Our target is a RES domain-containing protein from Gammaproteobacteria, or possibly one domain of it.

Target sequence: MTLAYRVADRRHPLFDGGGAALRGARWNSVGRRVIYACDTLAGAMLEVLAHLPTTRFPRHHAYIRIEIPAAVSCLTADLTELPDWSAPESPAARRYGDRWLGERRACVLHVPSVIVPEGCNLLINPLHPEFEHLRASAPLDLHWDARLFGSDV

Starting minibinder, 68 residues: MSEEERERRRRAYYRGKGIYGTAELTVENMIREAGDDEEAVAELKQVLREVQEPGKAYFALYPEVENQ

The two are predicted to dock like this:
């Protein structure tokens, strides 16, 4: 059993990959459903903060705990195939993720993190047959303090 | 290193200070909100370490800024 964490805007479904499909992200093109998560809650929080505009308060962000049974297939991204994966809008990272999603070789892919050195992010393919074995919690509160975002300006 | 690269690295360092600082304060606030719930507090203290340790690693990537 592995635990993963996703922090996102609770006004939208947190466990269907729709947000990534709408906008695209580092590891997927627009139109591809994928769930982004981290191996720690701290990592998930840091990823959100790294991508928010400095003037925007994450008022509606919550987190979910994701239970990944040991029998669910996992792969780790082969960084030797990924020059410049950390570059902004890396085409190599996007092509790698799109291929992995389409091939459905594993339900989970471990990828590196730009903001968390030696940290591990997870991609979860909601279209993979094993996805039905994953469990996600109801949204849990993050106690964001509006003063933290306004006082730094 | 060029002046342009030095300035780019300085911006990345301080952006990281903001990100990690905000996360640390958020978790500290969550600990205060948990109050007397000792199990929740213990879990949140672990989350706090998981912010602080990677933060140290991040700042260490910019020794020319951190050591000034």
């Amino acid at each position: 059993m592995t635990l993963a964490y996703r922090v996102a805007d609770r006004r939208h479904p947190l466990f269907d990959g729709g947000g990534a499909a709408l906008r695209g992200a580092r590891w997927n093109s627009v139109g591809r459903r994928v769930i982004y998560a981290c191996d720690t809650l701290a990592g998930a929080m840091l990823e959100v903060l790294a991508h928010l505009p400095t003037t925007r308060f994450p008022r509606h962000h919550a987190y979910i705990r994701i239970e990944i049974p040991a029998a669910v297939s996992c792969l780790t991204a082969d960084l030797t195939e990924l020059p410049d994966w950390s570059a902004p809008e890396s085409p190599a990272a996007r092509r790698y993720g799109d291929r992995w999603l389409g091939e459905r070789r594993a339900c989970v892919l471990h990828v590196p993190s730009v903001i968390v050195p030696e940290g591990c992010n997870l991609l979860i393919n909601p279209l993979h047959p094993e996805f039905e074995h994953l469990r996600a919690s109801a949204p849990l509160d993050l106690h964001w303090d509006a003063r933290l975002f306004g006082s730094d300006v | 290193m060029s002046e342009e690269e030095r300035e780019r690295r300085r911006r990345a360092y301080y952006r990281g200070k903001g990100i990690y600082g905000t996360a640390e304060l958020t978790v500290e606030n969550m600990i205060r909100e948990a109050g007397d719930d000792e199990e929740a507090v213990a879990e949140l203290k672990q989350v706090l370490r998981e912010v602080q340790e990677p933060g140290k690693a991040y700042f260490a990537l910019y020794p020319e800024v951190e050591n000034q």

The site centres on a helical stretch of the target carrying Ala42, Met45, Leu46, Leu49 and Ala50. Around it lie target loops, including Ile115 to Glu118 and Asp141 to Phe149. The binder meets this largely nonpolar surface with two helices. Every structure and binding outcome here comes from a prediction model, not from experiment.

We compare each candidate with the baseline, the best design so far. Mutations are always in the binder.

## Candidate 1: L25I and V27Y

We begin with L25I and V27Y, and the pair ranks far worse. In the starting design, these first-helix residues touch the target's Leu148 and Met45, respectively. The candidate has no reliable pose. Tyrosine may be too bulky beside Met45, or isoleucine's branching may fit poorly, but we cannot separate the two.

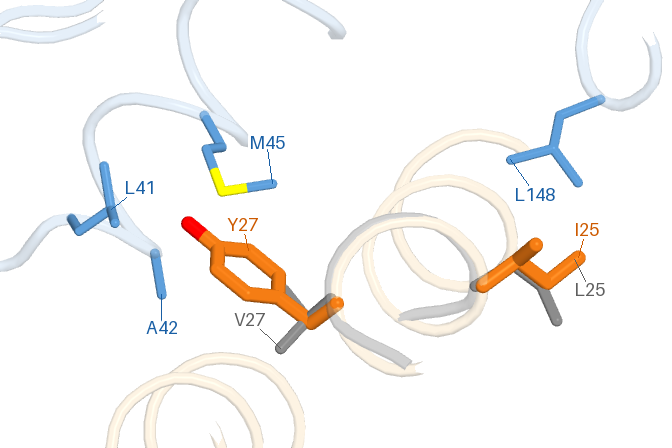
V27Y and L25I overlaid on the baseline pose near target Met45 and Leu148, with old side chains gray, new ones orange and target residues blue. Only one of the repeated predictions is pictured each time, with dashes for its possible hydrogen bonds; a bond that most other predictions lack is treated as absent in the text.

## Candidate 2: L25P and A57Q

Combining L25P with A57Q is predicted to destabilize the complex severely. Binder Leu25 normally meets target Leu148, and Ala57, on the second helix, meets target Pro117. Now the model cannot place the binder with confidence. Proline within a helix breaks backbone hydrogen bonding, making it a natural suspect, though the larger, polar glutamine could also contribute.

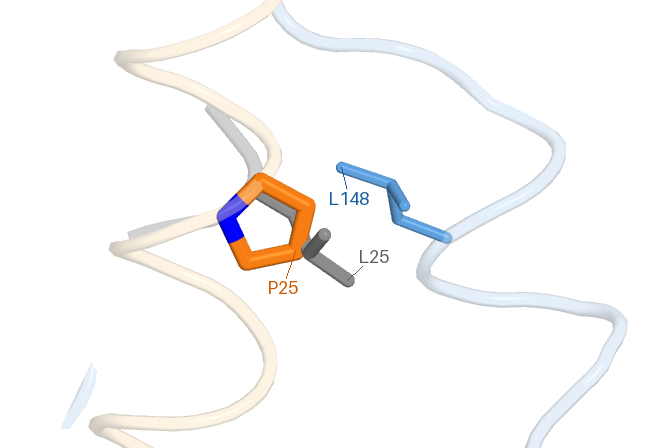
L25P overlaid on the baseline pose, beside target Leu148.

## Candidate 3: A23V and V47F

With A23V and V47F, predicted affinity falls sharply. Both side chains actually reach further: binder Val23 adds target Met45 to Leu46, and Phe47 adds target Leu41 and Met45 to Ala42. Binder Asn29 also gains a hydrogen bond to target Asp145.

But binder Val27 loses Met45, and Met30 loses target Leu142 and His143. The extra bulk may be pushing part of the first helix away.

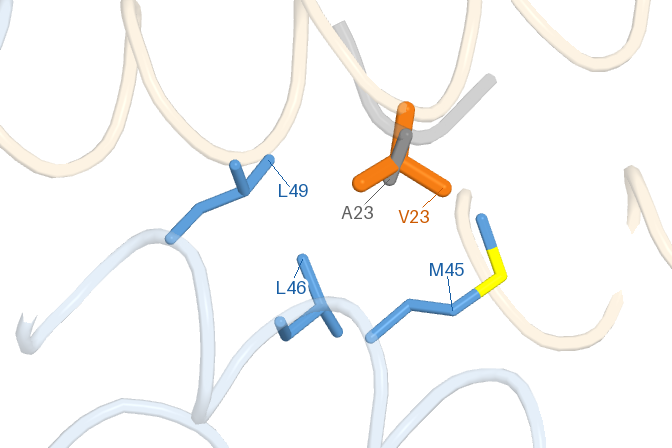
A23V with target Met45, Leu46 and Leu49.

## Candidate 4: P54Y

The single mutation P54Y is predicted to bind more tightly. On the binder's second helix, Pro54 touches only target Val116. Tyrosine keeps that contact, reaches target Ala42, Leu46 and Glu118, and hydrogen-bonds to Thr40. Binder Leu61 also settles against target Pro117.

The ring seems to fill space that proline leaves empty, with a polar partner for its hydroxyl. Removing proline may help the helix too. This becomes the baseline.

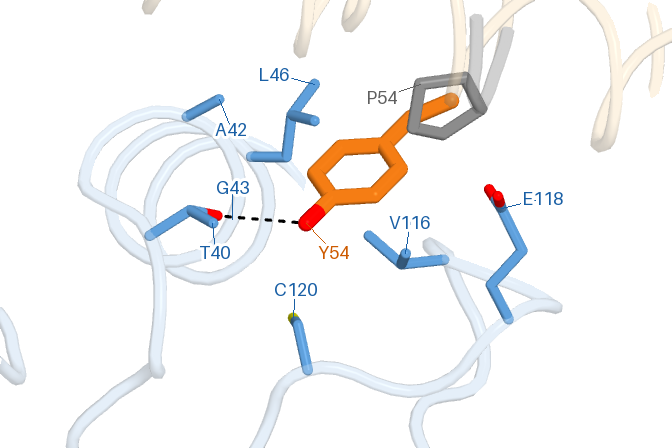
P54Y among target Thr40, Ala42, Leu46, Val116 and Glu118.

## Candidate 5: G21A and E50Q

Next come G21A and E50Q, which together rank better. Binder position 21 has no lasting contact with the target before or after, while position 50 shifts from target Thr40 to Ala42. These contacts explain little. Alanine may steady the first helix, and glutamine removes a charge near acidic target residues, but neither effect is isolated. We carry both forward.

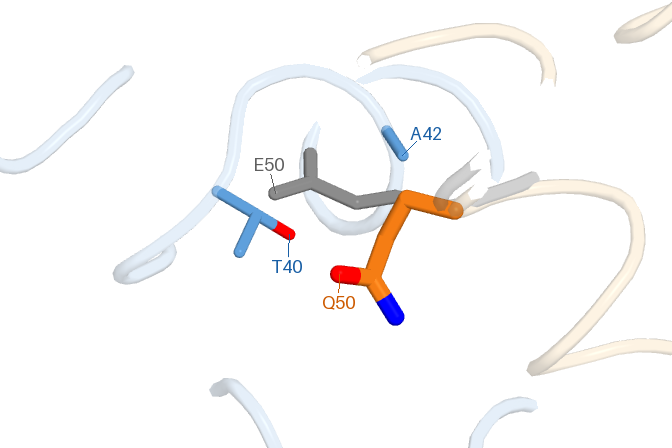
E50Q beside target Thr40 and Ala42.

## Candidate 6: Y54L

Y54L, on its own, comes out far behind in the prediction. The baseline's tyrosine bridges the target helix and the Val116 loop, and with leucine no dependable pose emerges. Leucine is shorter and cannot hydrogen-bond to target Thr40, so hydrophobicity alone is apparently not enough here.

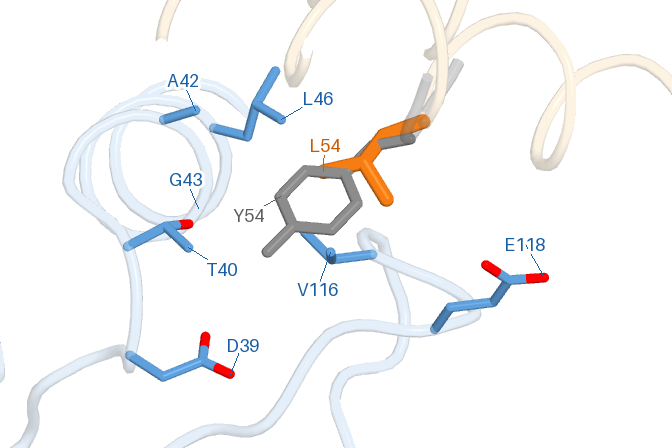
Y54L with target Thr40, Ala42, Leu46, Val116 and Glu118.

## Candidate 7: Y54L and Y58F

Pairing Y54L with Y58F also ranks far worse. This time we have a pose to inspect. Binder Leu54 keeps only target Val116, giving up the Thr40 hydrogen bond and tyrosine's other contacts. Phe58 still lies against target Ile115 and Pro117, and binder Gln50 picks up Thr40. Since Y54L is so costly alone, it probably accounts for the loss.

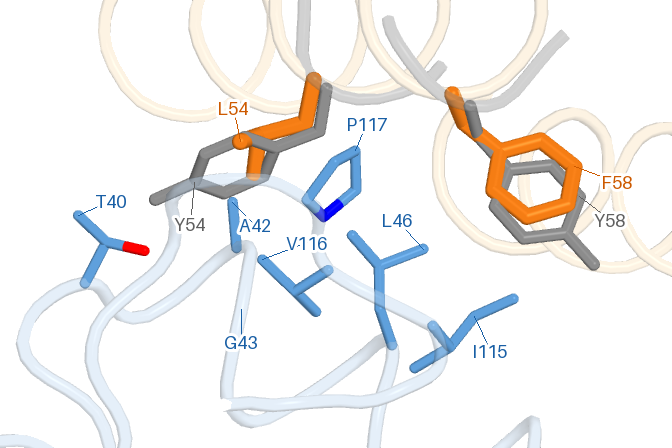
Y54L and Y58F near target Thr40, Leu46, Ile115, Val116 and Pro117.

## Candidate 8: L25Y

L25Y leaves predicted affinity about where it was. Tyrosine rests against target Leu148 just as leucine does, while binder Arg15 loses its packing against target Ala50. There seems to be room for a ring at position 25, but no reward for it. The baseline keeps leucine.

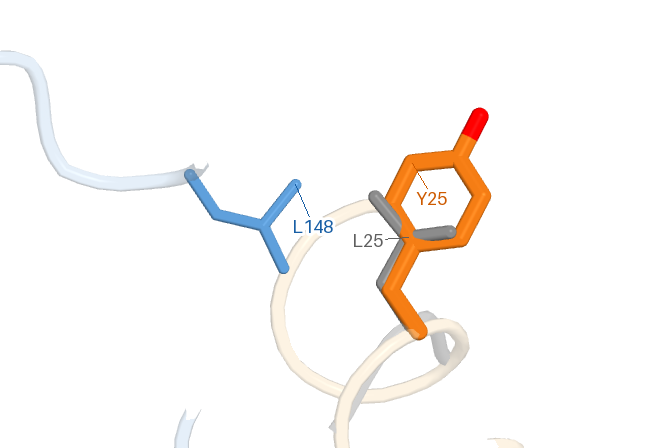
L25Y next to target Leu148.

## Candidate 9: R15L and V27A

Now take R15L with V27A: the binder is predicted to bind much more weakly. In the baseline, binder Arg15 touches target Ala50 and hydrogen-bonds to its backbone, and Val27 contacts target Met45. The candidate's placement is uncertain. Leucine's side chain cannot make that bond, and alanine offers less surface, so either could matter.

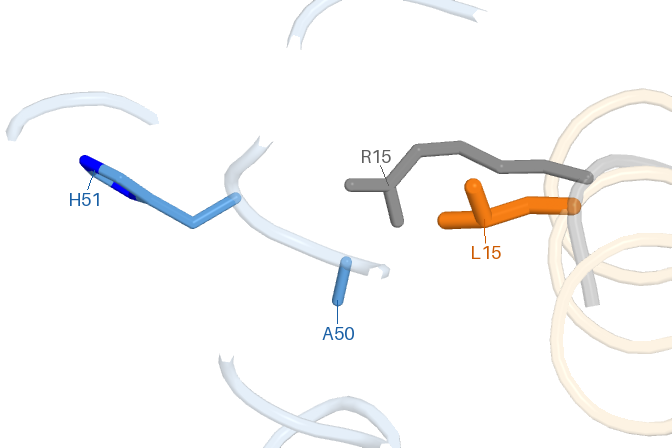
R15L overlaid on the baseline pose, near target Ala50 and His51.

## Candidate 10: G18P and V27A

G18P together with V27A is predicted to stabilize the complex. Binder Gly18 has no persistent target contact; proline just grazes target Leu148 and Phe149. Ala27 only brushes target Met45.

The clearer gains lie elsewhere. Binder Leu25 meets target Asp145, Thr26 hydrogen-bonds to the Asp145 backbone, and Gln50 touches target Thr40, although Arg15 no longer rests against target Ala50. Perhaps the first helix reseats slightly. Both mutations enter the baseline.

V27A also appears in candidate 9, so either R15L does the damage there or Ala27 needs Pro18.

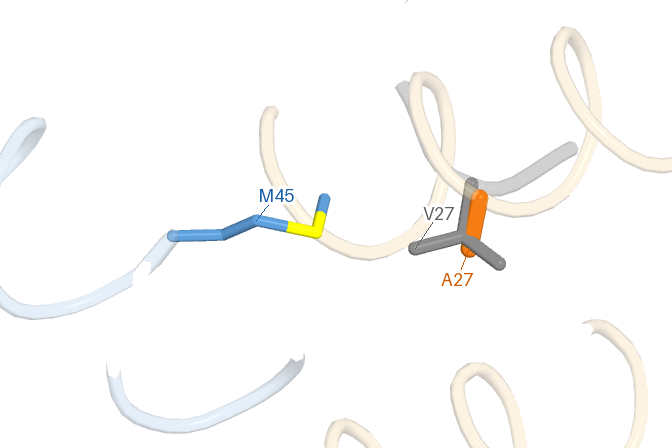
V27A beside target Met45.

## Candidate 11: Y20F and V51R

Predicted affinity drops steeply with Y20F and V51R. Binder Tyr20 normally lies against target Leu46 and Ile115 and hydrogen-bonds to the Ile115 backbone, while Val51 touches target Ala42. The model now finds no convincing arrangement. Phenylalanine lacks the hydroxyl that likely makes that bond, and arginine brings a long, charged side chain to a small nonpolar contact. Either is a plausible cause.

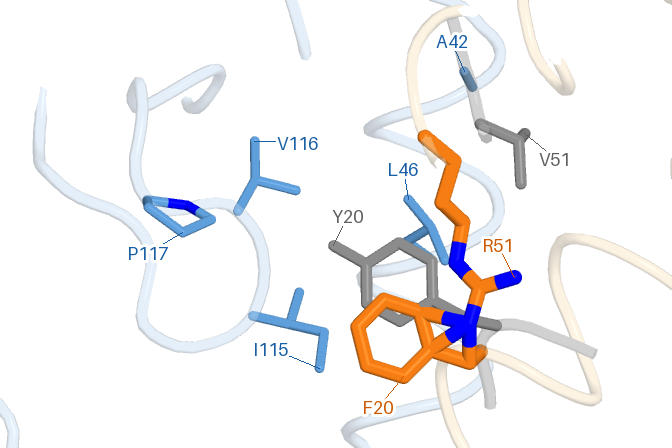
Y20F and V51R overlaid on the baseline pose, with target Ala42, Leu46 and Ile115.

## Candidate 12: P18G and Y54H

The combination of P18G and Y54H ranks far worse. It removes the binder proline that grazes target Leu148 and Phe149, along with the tyrosine bonded to target Thr40, and no trustworthy pose results. Histidine is aromatic but shorter and more polar, so it may not span the same gap. However, this also recreates candidate 9's pairing of Gly18 with Ala27, so we cannot blame histidine alone.

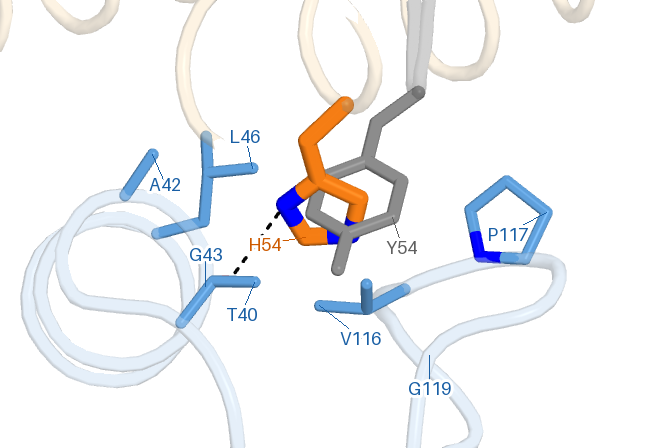
Y54H with target Thr40, Ala42, Leu46 and Val116.

## Candidate 13: Y20L and M30Y

Y20L plus M30Y is predicted to destabilize the complex greatly. In the baseline, binder Tyr20 holds target Leu46 and Ile115, and Met30 lies along target Leu142 and His143. Here the binder's position is unresolved. Leucine discards both ring and hydroxyl, while a rigid tyrosine may not fit where flexible methionine does.

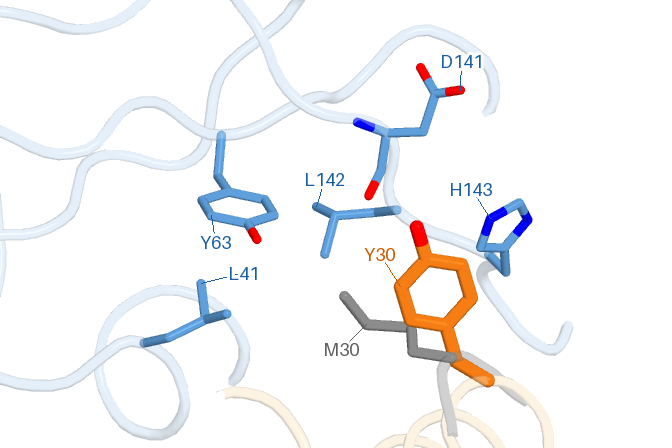
M30Y overlaid on the baseline pose, near target Leu41, Leu142 and His143.

## Candidate 14: N29S

With N29S, the ranking is essentially unchanged. Binder Asn29 touches target His143 and hydrogen-bonds to its backbone. Serine keeps the bond without the packing, suggesting that a small polar residue is sufficient. We stay with asparagine.

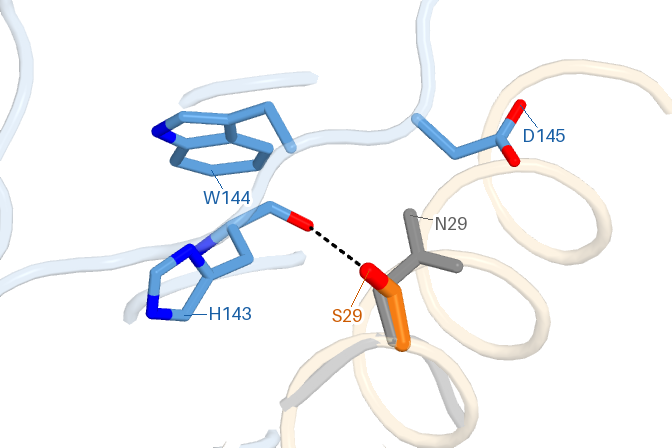
N29S alongside target His143, Trp144 and Asp145.

## Candidate 15: Y20F and E43L

Y20F with E43L falls far behind in the prediction. Binder Tyr20 bonds to the target's Ile115 backbone, and Glu43, on the second helix, forms a salt bridge with target Arg65. Neither replacement side chain can supply those interactions, and the pose is again unreliable. Each candidate replacing Tyr20 fares badly, which suggests it matters, although a second mutation always accompanies the change.

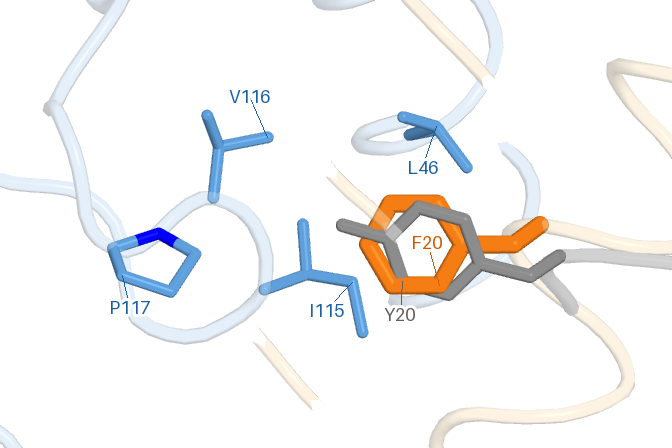
Y20F overlaid on the baseline pose, with target Leu46, Ile115, Val116 and Pro117.

## Candidate 16: M30T and V47M

M30T and V47M come out roughly level with the baseline in the prediction. Binder Thr30 keeps methionine's contacts with target Leu142 and His143 and adds a hydrogen bond to the His143 backbone. Met47 retains target Leu41 and Ala42 and reaches Met45. Binder Asn29 and Glu43 gain hydrogen bonds to target Asp145 and Tyr63, respectively. Why these additions bring no advantage is unclear, and neither mutation is kept.

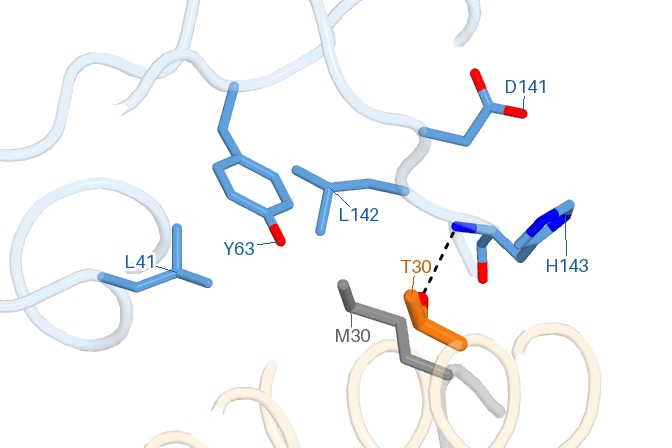
M30T near target Leu41, Leu142 and His143.

## What the target wants

The best design overall is candidate 10, carrying G18P, G21A, V27A, E50Q and P54Y. It ranks far better than the start, and its predicted interface is confident.

Final sequence: MSEEERERRRRAYYRGKPIYATAELTAENMIREAGDDEEAVAELKQVLRQVQEYGKAYFALYPEVENQ

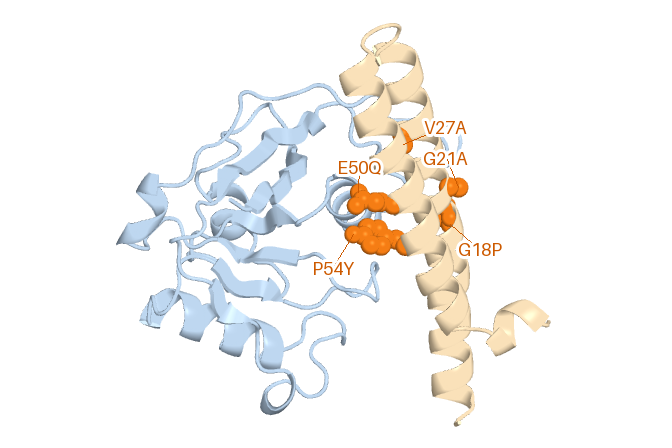
The final complex, with the target pale blue, the binder pale orange and side chains that differ from the start as orange spheres.

The predictions most clearly favor tyrosine at binder position 54, spanning target Ala42, Leu46 and Val116 and bonding to Thr40. With less direct evidence, they favor Tyr20 against target Leu46 and Ile115.

Around these, binder Ile19, Thr22, Ala23, Thr26, Val47 and Val51 cover the target helix with small or medium, mostly nonpolar side chains, while Tyr58 and Leu61 cover target Pro117. Hydrogen bonds from binder Thr26 and Asn29 engage the backbone of the target's His143 to Asp145 loop, and binder Glu43 pairs with target Arg65. Serine is tolerated at binder position 29, as is tyrosine at 25. The pairs Ala21 with Gln50 and Pro18 with Ala27 are favored together, without individual credit.

The predictions argue against leucine at binder position 54 and, more tentatively, against proline at 25, losing the polar groups at 15, 20 or 43, and crowding the target helix with rings at 27 or 47 or arginine at 51. Above all, they favor side chains that fill available space and meet a polar partner without displacing their neighbors.